Engineer: The target is the bacterial flagellar protein FlgN, possibly a single domain of it. The site is mostly helical, and the binder is a nanobody, numbered sequentially rather than by an antibody scheme.

Target sequence: MKSVRGEFVRKLGCLRLELQHLEESLRTNNLSGIEDQSRSIQDLLLDLVKQQRKLTRAEQLSLRPRFASLREDALHSLEVARRILDDSLEAMLVLVKSVQETSGYGRDAQGTSIMVDRKA

Starting nanobody: QVQLQESGGGLVQPGGSLRLSCAASGSTLGDDPVGWYRQPPGKQREWVATILGPNKIRYADSVKGRFAISRDNAKNTVYLQMNDLKPEDTAVYYCNAYVDLQFSWGQGTQVTVSS

Structure prediction before any mutation:
Amino acid sequence: MKSVRGEFVRKLGCLRLELQHLEESLRTNNLSGIEDQSRSIQDLLLDLVKQQRKLTRAEQLSLRPRFASLREDALHSLEVARRILDDSLEAMLVLVKSVQETSGYGRDAQGTSIMVDRKA
Amino acid sequence: QVQLQESGGGLVQPGGSLRLSCAASGSTLGDDPVGWYRQPPGKQREWVATILGPNKIRYADSVKGRFAISRDNAKNTVYLQMNDLKPEDTAVYYCNAYVDLQFSWGQGTQVTVSS
């Protein structure tokens, strides 16, 4: 039977590595990988929250720097994922616009779009 | 606190096979996650494979189907079986483990695939 601390530390390591694998799957457009790894990350996060409550106060304090570092890594990985998705959406919008222009569809509706300033 | 030592590298012809070992000392690996990485000449280190637990393994696309990662807890060792080796597999291979609040790296083992 594994200790609560030992299992918590192991799952932190698993989470760290699954975030790295997700970045790779996003970069290589591996859709099955993205799905599998996202599900795994969600399960790990839920488990870690529950197991954190079972740690002693001393264990929580000793692990706090590792948890802060993992949070920083997770935020970085989410930023990378957001950028990849934004680039993909932009490419899709360019393609849709090109198809509309080629087909002759879309009267002056594009010219009536309200342009709001982008964030500075 | 955990010390990792890779071994099993060497010179091999294309199409050949090698088995790398990552032996741990100072602490028991158990089901702790272990990954293999490689650094090709003049390039940045890249991920190869990870064993996350008894039933969860991840591979980079470039090695999928050719490499197999496994674990022998009785020997406190993780393996990377490399089959159908290609010249682009030439690199220093490193293992990495997350044990006792620390990521630890081995010193690496050279794999050279050339005719």

Analyst: Every verdict on binding here, like every structure, comes from prediction rather than measurement. In the starting model, the nanobody's three CDR loops and part of its framework lie mainly along the target's helical stretch from R5 to E24, also reaching S40, L63 and R66.

Engineer: What does D31S do in CDR1?

Analyst: The candidate ranks about level with the parent, which stays. Aspartate and serine alike only graze the target's K2 and R10. Elsewhere, binder D100 gains a salt bridge to target R66 while some packing on V9 and G13 disappears, changes that may offset each other.

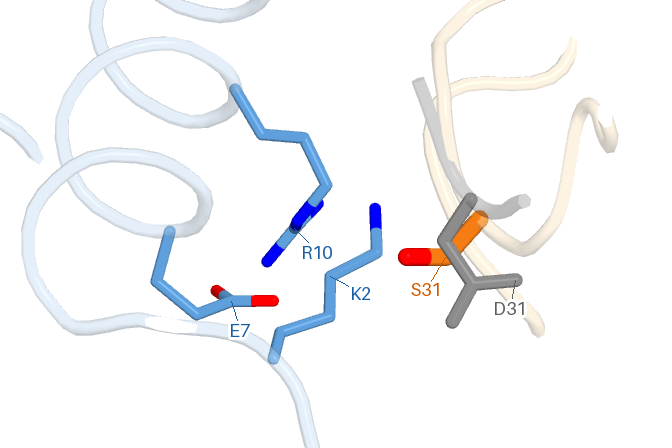
D31S is shown near target K2, E7 and R10, with the old side chain gray, the new one orange and target residues blue. These views use one predicted model apiece and draw its polar contacts as dashes; some don't hold up in repeat predictions, and the text doesn't count them.

Engineer: How about L52R, in CDR2?

Analyst: It is strongly disfavored by the calculation. The parent's leucine rests against target C14, L17, E18 and H21, whereas the candidate cannot be placed reliably. A long, charged side chain probably suits this partly nonpolar patch poorly, even with E18 nearby.

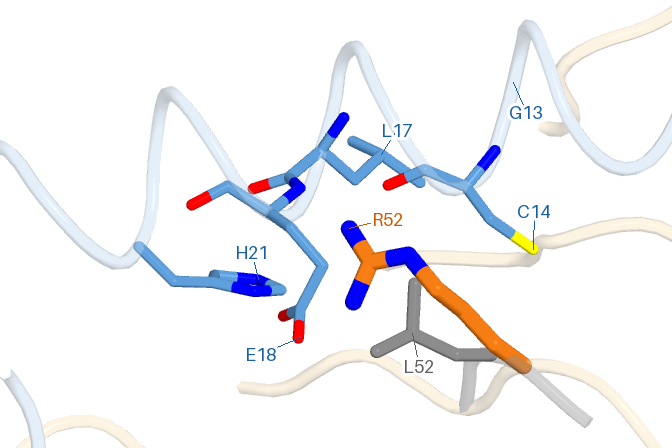
L52R is overlaid on the parent's pose beside target C14, L17, E18 and H21.

Engineer: And R58M, in the same loop?

Analyst: That mutation is expected to hurt badly. Arginine forms a salt bridge with target E18 and lies against H21. Methionine is also long but has no charge to pair with E18, which may be why no dependable pose emerges.

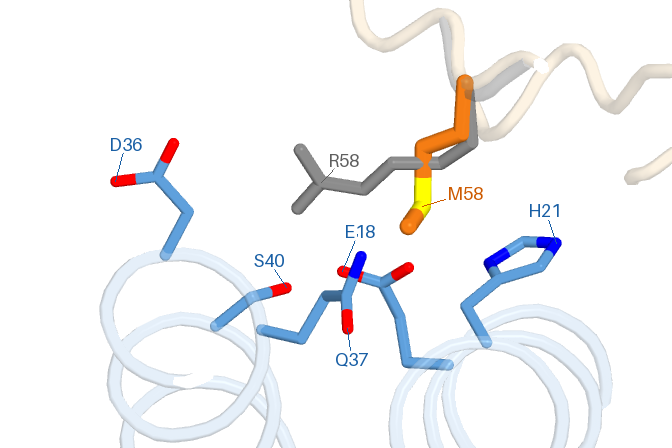
R58M is overlaid on the parent's pose near target E18, H21 and D36.

Engineer: What happens with L52F?

Analyst: The modelled interface deteriorates sharply. Phenylalanine keeps target C14 and E18 but loses L17 and H21, and the nanobody shifts. Its framework Y37 picks up target H21 and E24, while its K56 loses a hydrogen bond to target S40. The ring seems too bulky for the space leucine fills.

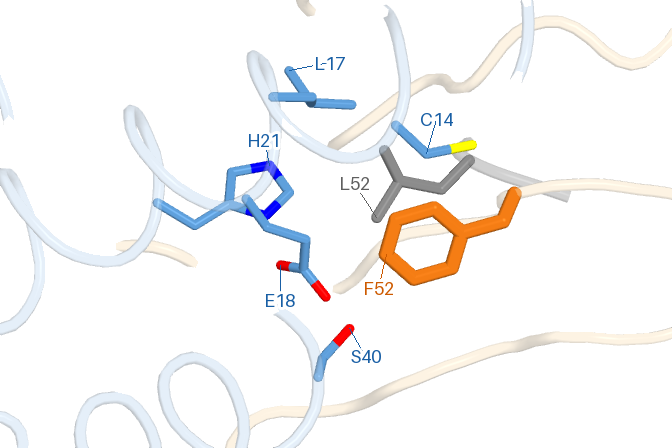
L52F appears with target C14, L17, E18, H21 and S40.

Engineer: What about T50G, in CDR2?

Analyst: It ranks far lower. Threonine both hydrogen-bonds to target H21 and sits against it. Glycine has no side chain for either job and may also loosen the backbone, though the candidate's placement is too uncertain to tell.

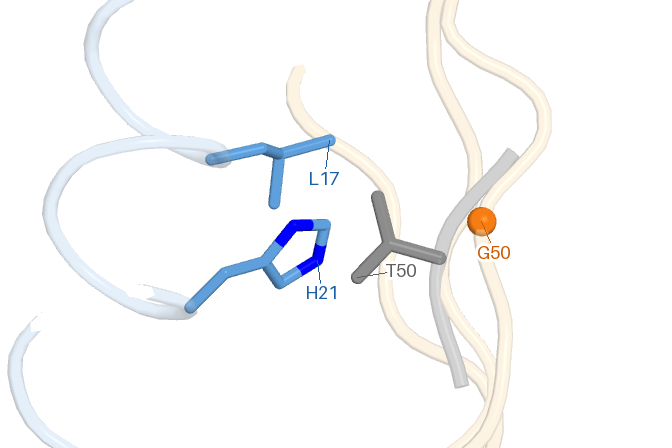
T50G is drawn beside target L17 and H21.

Engineer: How does D32N fare in CDR1?

Analyst: It is expected to help, and this candidate becomes the parent. Both residues merely brush target R10, and binder F103 loses its packing against target R16. The mutation removes a negative charge with little change in shape, but the contacts do not explain the gain.

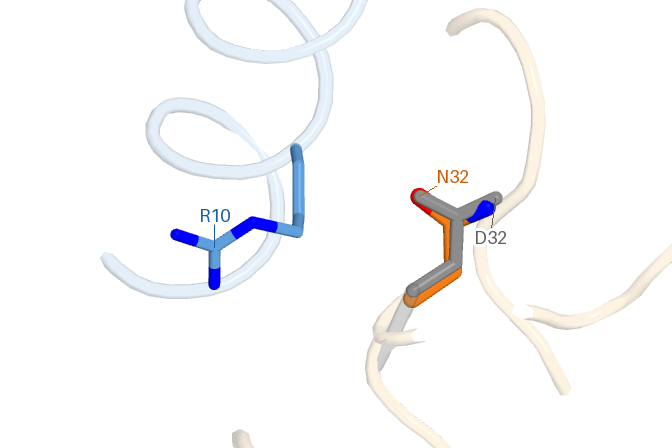
D32N is shown next to target R10.

Engineer: What does Y98L do in CDR3?

Analyst: The ranking hardly moves, so tyrosine stays. In this parent it touches target G13, and leucine reaches L17 as well. Binder D31 and D100 gain contacts with target R10 and R66 respectively, while binder P33 loses G13, a rearrangement with no clear net benefit.

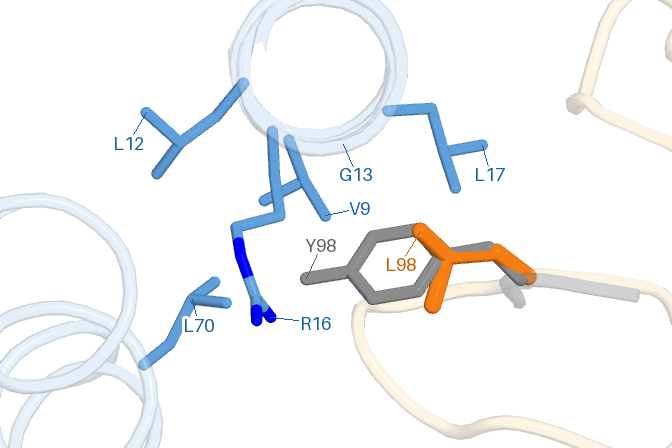
Y98L appears among target V9, L12, G13, R16 and L17.

Engineer: And D31L?

Analyst: The calculation favors it, so it joins D32N in the parent. Aspartate here has a salt bridge to target K2, which leucine gives up for a glancing contact with R10. Binder F103 regains target R16, which might contribute, but leucine's own contacts offer no clear explanation.

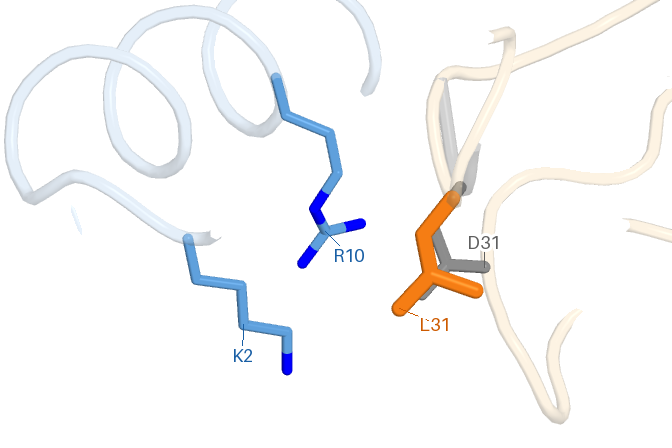
D31L is drawn with target K2 and R10.

Engineer: How does L52S compare?

Analyst: It ranks far below the parent, with no trustworthy pose. Serine is small and polar, so it presumably cannot replace leucine's nonpolar cover over target C14, L17, E18 and H21.

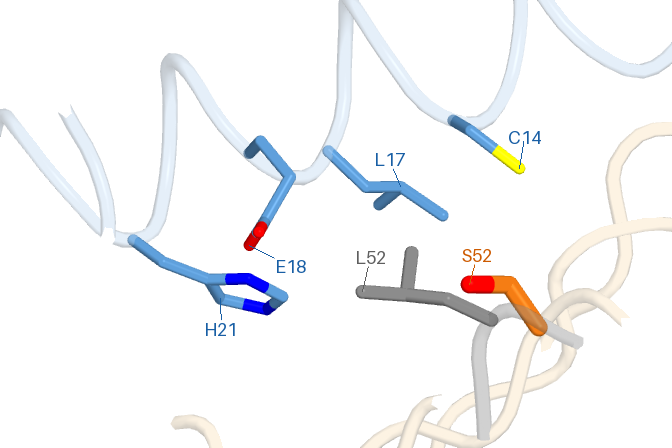
L52S is overlaid on the parent's pose with target C14, L17, E18 and H21.

Engineer: And L52H?

Analyst: It is heavily disfavored, and the model cannot settle where the nanobody sits. Histidine's flat, polar ring is probably a poor match for the surface around target C14 and L17 that branched leucine covers.

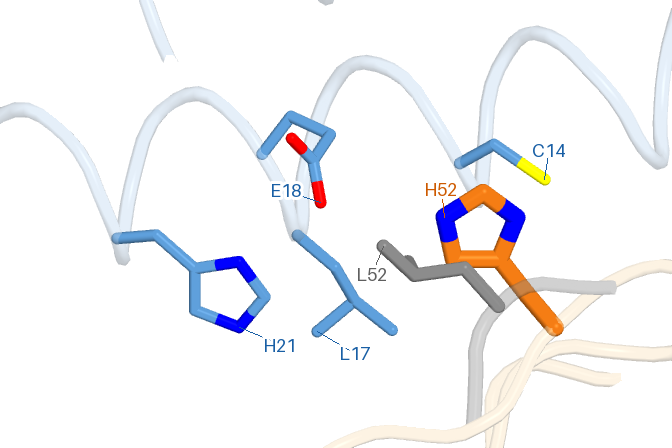
L52H is shown beside target C14, L17, E18 and H21.

Engineer: What comes of Y98E?

Analyst: The candidate ranks lower. Glutamate trades tyrosine's contact with target G13 for salt bridges to R16 and R66. Charge pairs must repay the cost of shedding water, and these may be worth less than the cover that tyrosine or leucine gives G13.

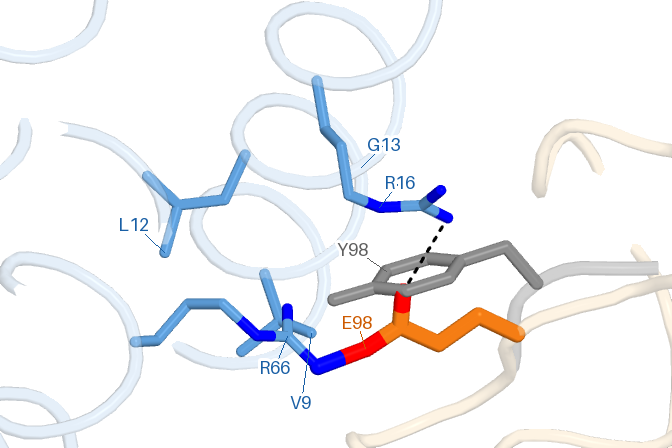
Y98E appears with target G13, R16 and R66.

Engineer: What about G53S, in CDR2?

Analyst: The calculation is essentially indifferent, and the mutation is not kept. Glycine scarcely meets target R10, while serine lies against it and adds hydrogen bonding, including through the backbone. Such bonds may add little when water can serve the arginine equally well.

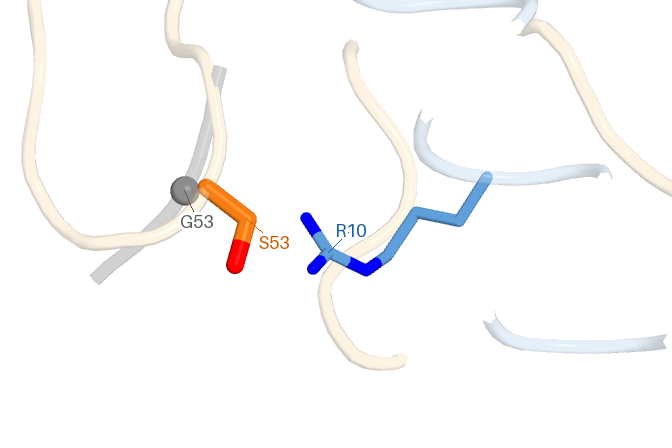
G53S is drawn next to target R10.

Engineer: How does L52N fare?

Analyst: It is expected to hurt severely, and no reliable pose remains. Asparagine is close to leucine in size but brings a polar amide to the patch around target C14 and L17. That suggests this position needs nonpolar character as well as fit.

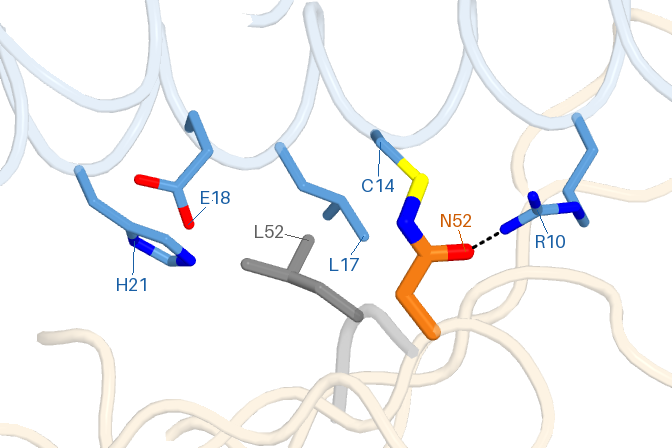
L52N is shown among target C14, L17, E18 and H21.

Engineer: And T50S?

Analyst: It roughly ties with the parent, which keeps threonine. Serine preserves the hydrogen bond to target H21 without the packing, and binder P33 loses target L17. Set beside glycine's result, this suggests the hydroxyl matters more than threonine's methyl group.

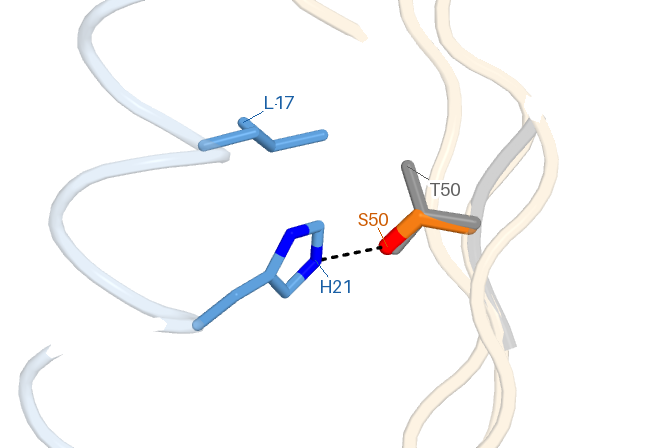
T50S appears beside target L17 and H21.

Engineer: What does L101F do in CDR3?

Analyst: The modelled interface deteriorates greatly. Leucine nestles against target V9, L63 and R66, with a backbone hydrogen bond to R66. Phenylalanine still touches V9 and R66 and adds L12, but loses L63 and that bond. The larger ring probably unseats the loop, and a new contact between binder Y98 and target R16 does not compensate.

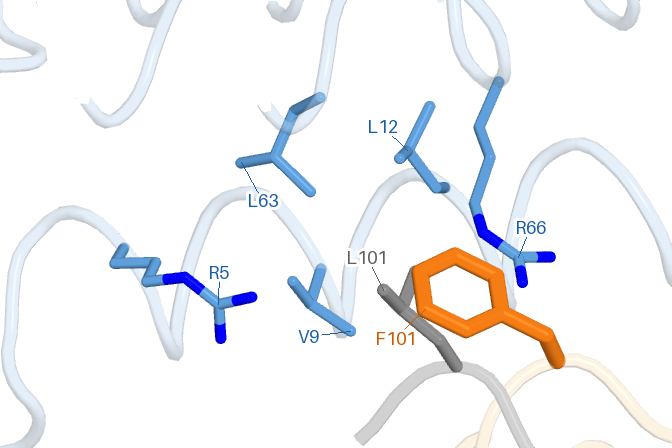
L101F is drawn with target V9, L12, L63 and R66.

Engineer: How about F103Y, further along that loop?

Analyst: It is disfavored. Phenylalanine spans target R16 and L17, while tyrosine retains only R16. The added hydroxyl may keep the ring from settling against nonpolar L17.

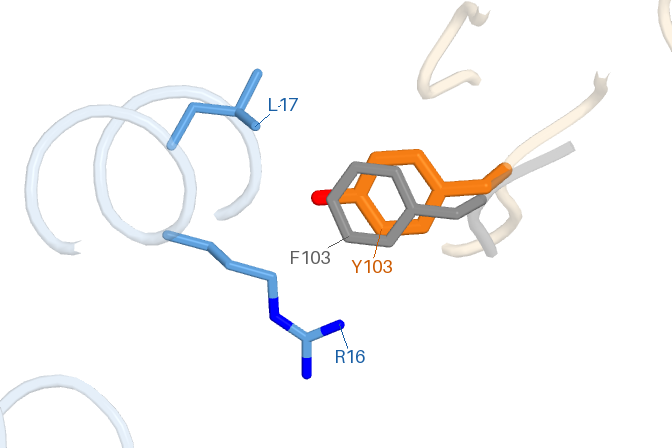
F103Y is shown near target R16 and L17.

Engineer: What happens with R58N?

Analyst: The candidate ranks much lower, and its pose is unresolved. Short, neutral asparagine cannot reproduce arginine's salt bridge to target E18 and may fall short of H21. Together with methionine's result, this points to a need for positive charge on a long side chain.

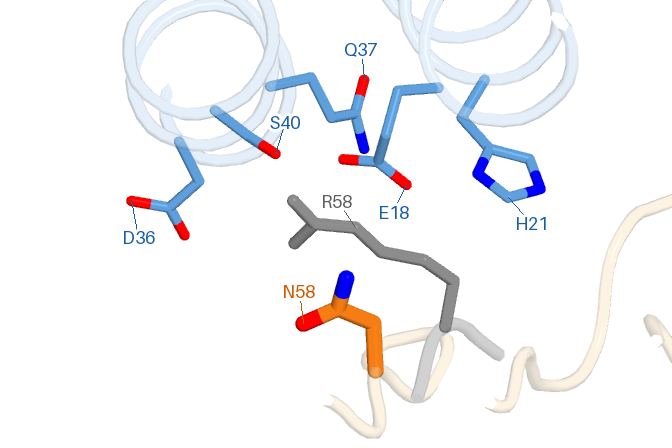
R58N appears near target E18, H21 and D36.

Engineer: And Y98W?

Analyst: The modelled interface improves, and the mutation is kept. Where the parent's tyrosine rests only on target G13, tryptophan covers V9, L12 and G13 and hydrogen-bonds to the backbone of V9. Glycine leaves an open spot on a helix, which plausibly suits a broad ring with an NH group to donate.

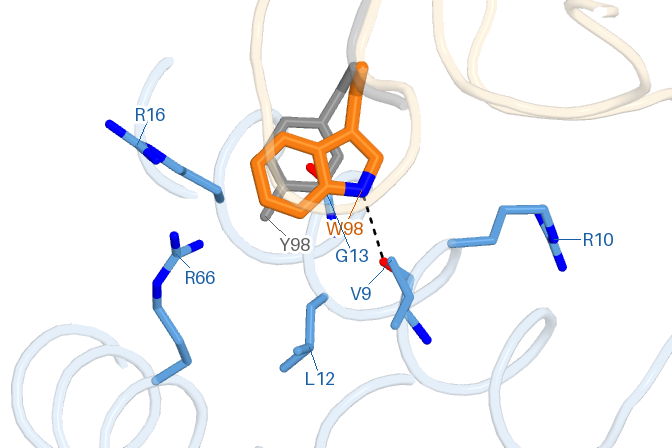
Y98W is drawn among target V9, L12, G13 and R16.

Engineer: Which design comes out best overall?

Analyst: The one carrying D31L+D32N+Y98W. It ranks far higher than the start, and its interface is predicted with confidence.

Final nanobody: QVQLQESGGGLVQPGGSLRLSCAASGSTLGLNPVGWYRQPPGKQREWVATILGPNKIRYADSVKGRFAISRDNAKNTVYLQMNDLKPEDTAVYYCNAWVDLQFSWGQGTQVTVSS

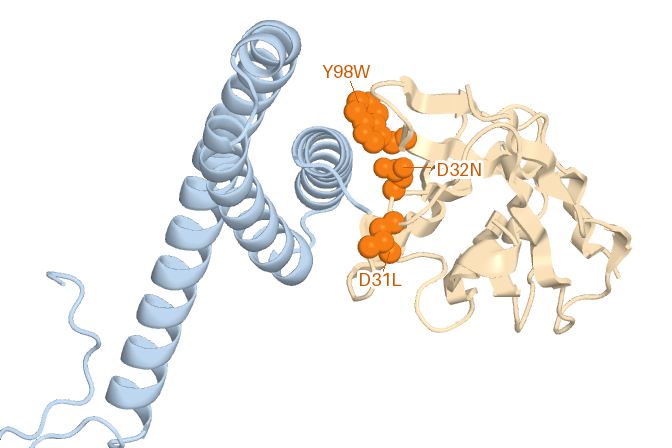
The whole final complex shows the target in pale blue and the binder in pale orange, with the side chains of D31L+D32N+Y98W as orange spheres.

Engineer: So what does this target want from a binder?

Analyst: The predictions favor a CDR2 closely fitted to the helix. That means leucine at binder position 52 against target C14, L17, E18 and H21, a small hydroxyl-bearing residue at 50 for target H21, and arginine at 58, which pairs with target E18 and D36 in the final model. Binder P33, W47, K56, D61 and D100 add contacts, though no mutation tests them.

In CDR3 they favor nonpolar cover: tryptophan at 98 over target V9, L12 and G13, leucine at 101 against V9, L63 and R66, and phenylalanine at 103 across R16 and L17. In CDR1 they prefer leucine at 31 and asparagine at 32, for reasons the contacts leave open.

They argue against polar, charged or aromatic replacements at 52, glycine at 50, neutral residues at 58, phenylalanine at 101 and tyrosine at 103. Extra polar contacts alone are no guide to predicted binding, since serine at 53 makes little difference and glutamate at 98 is expected to hurt.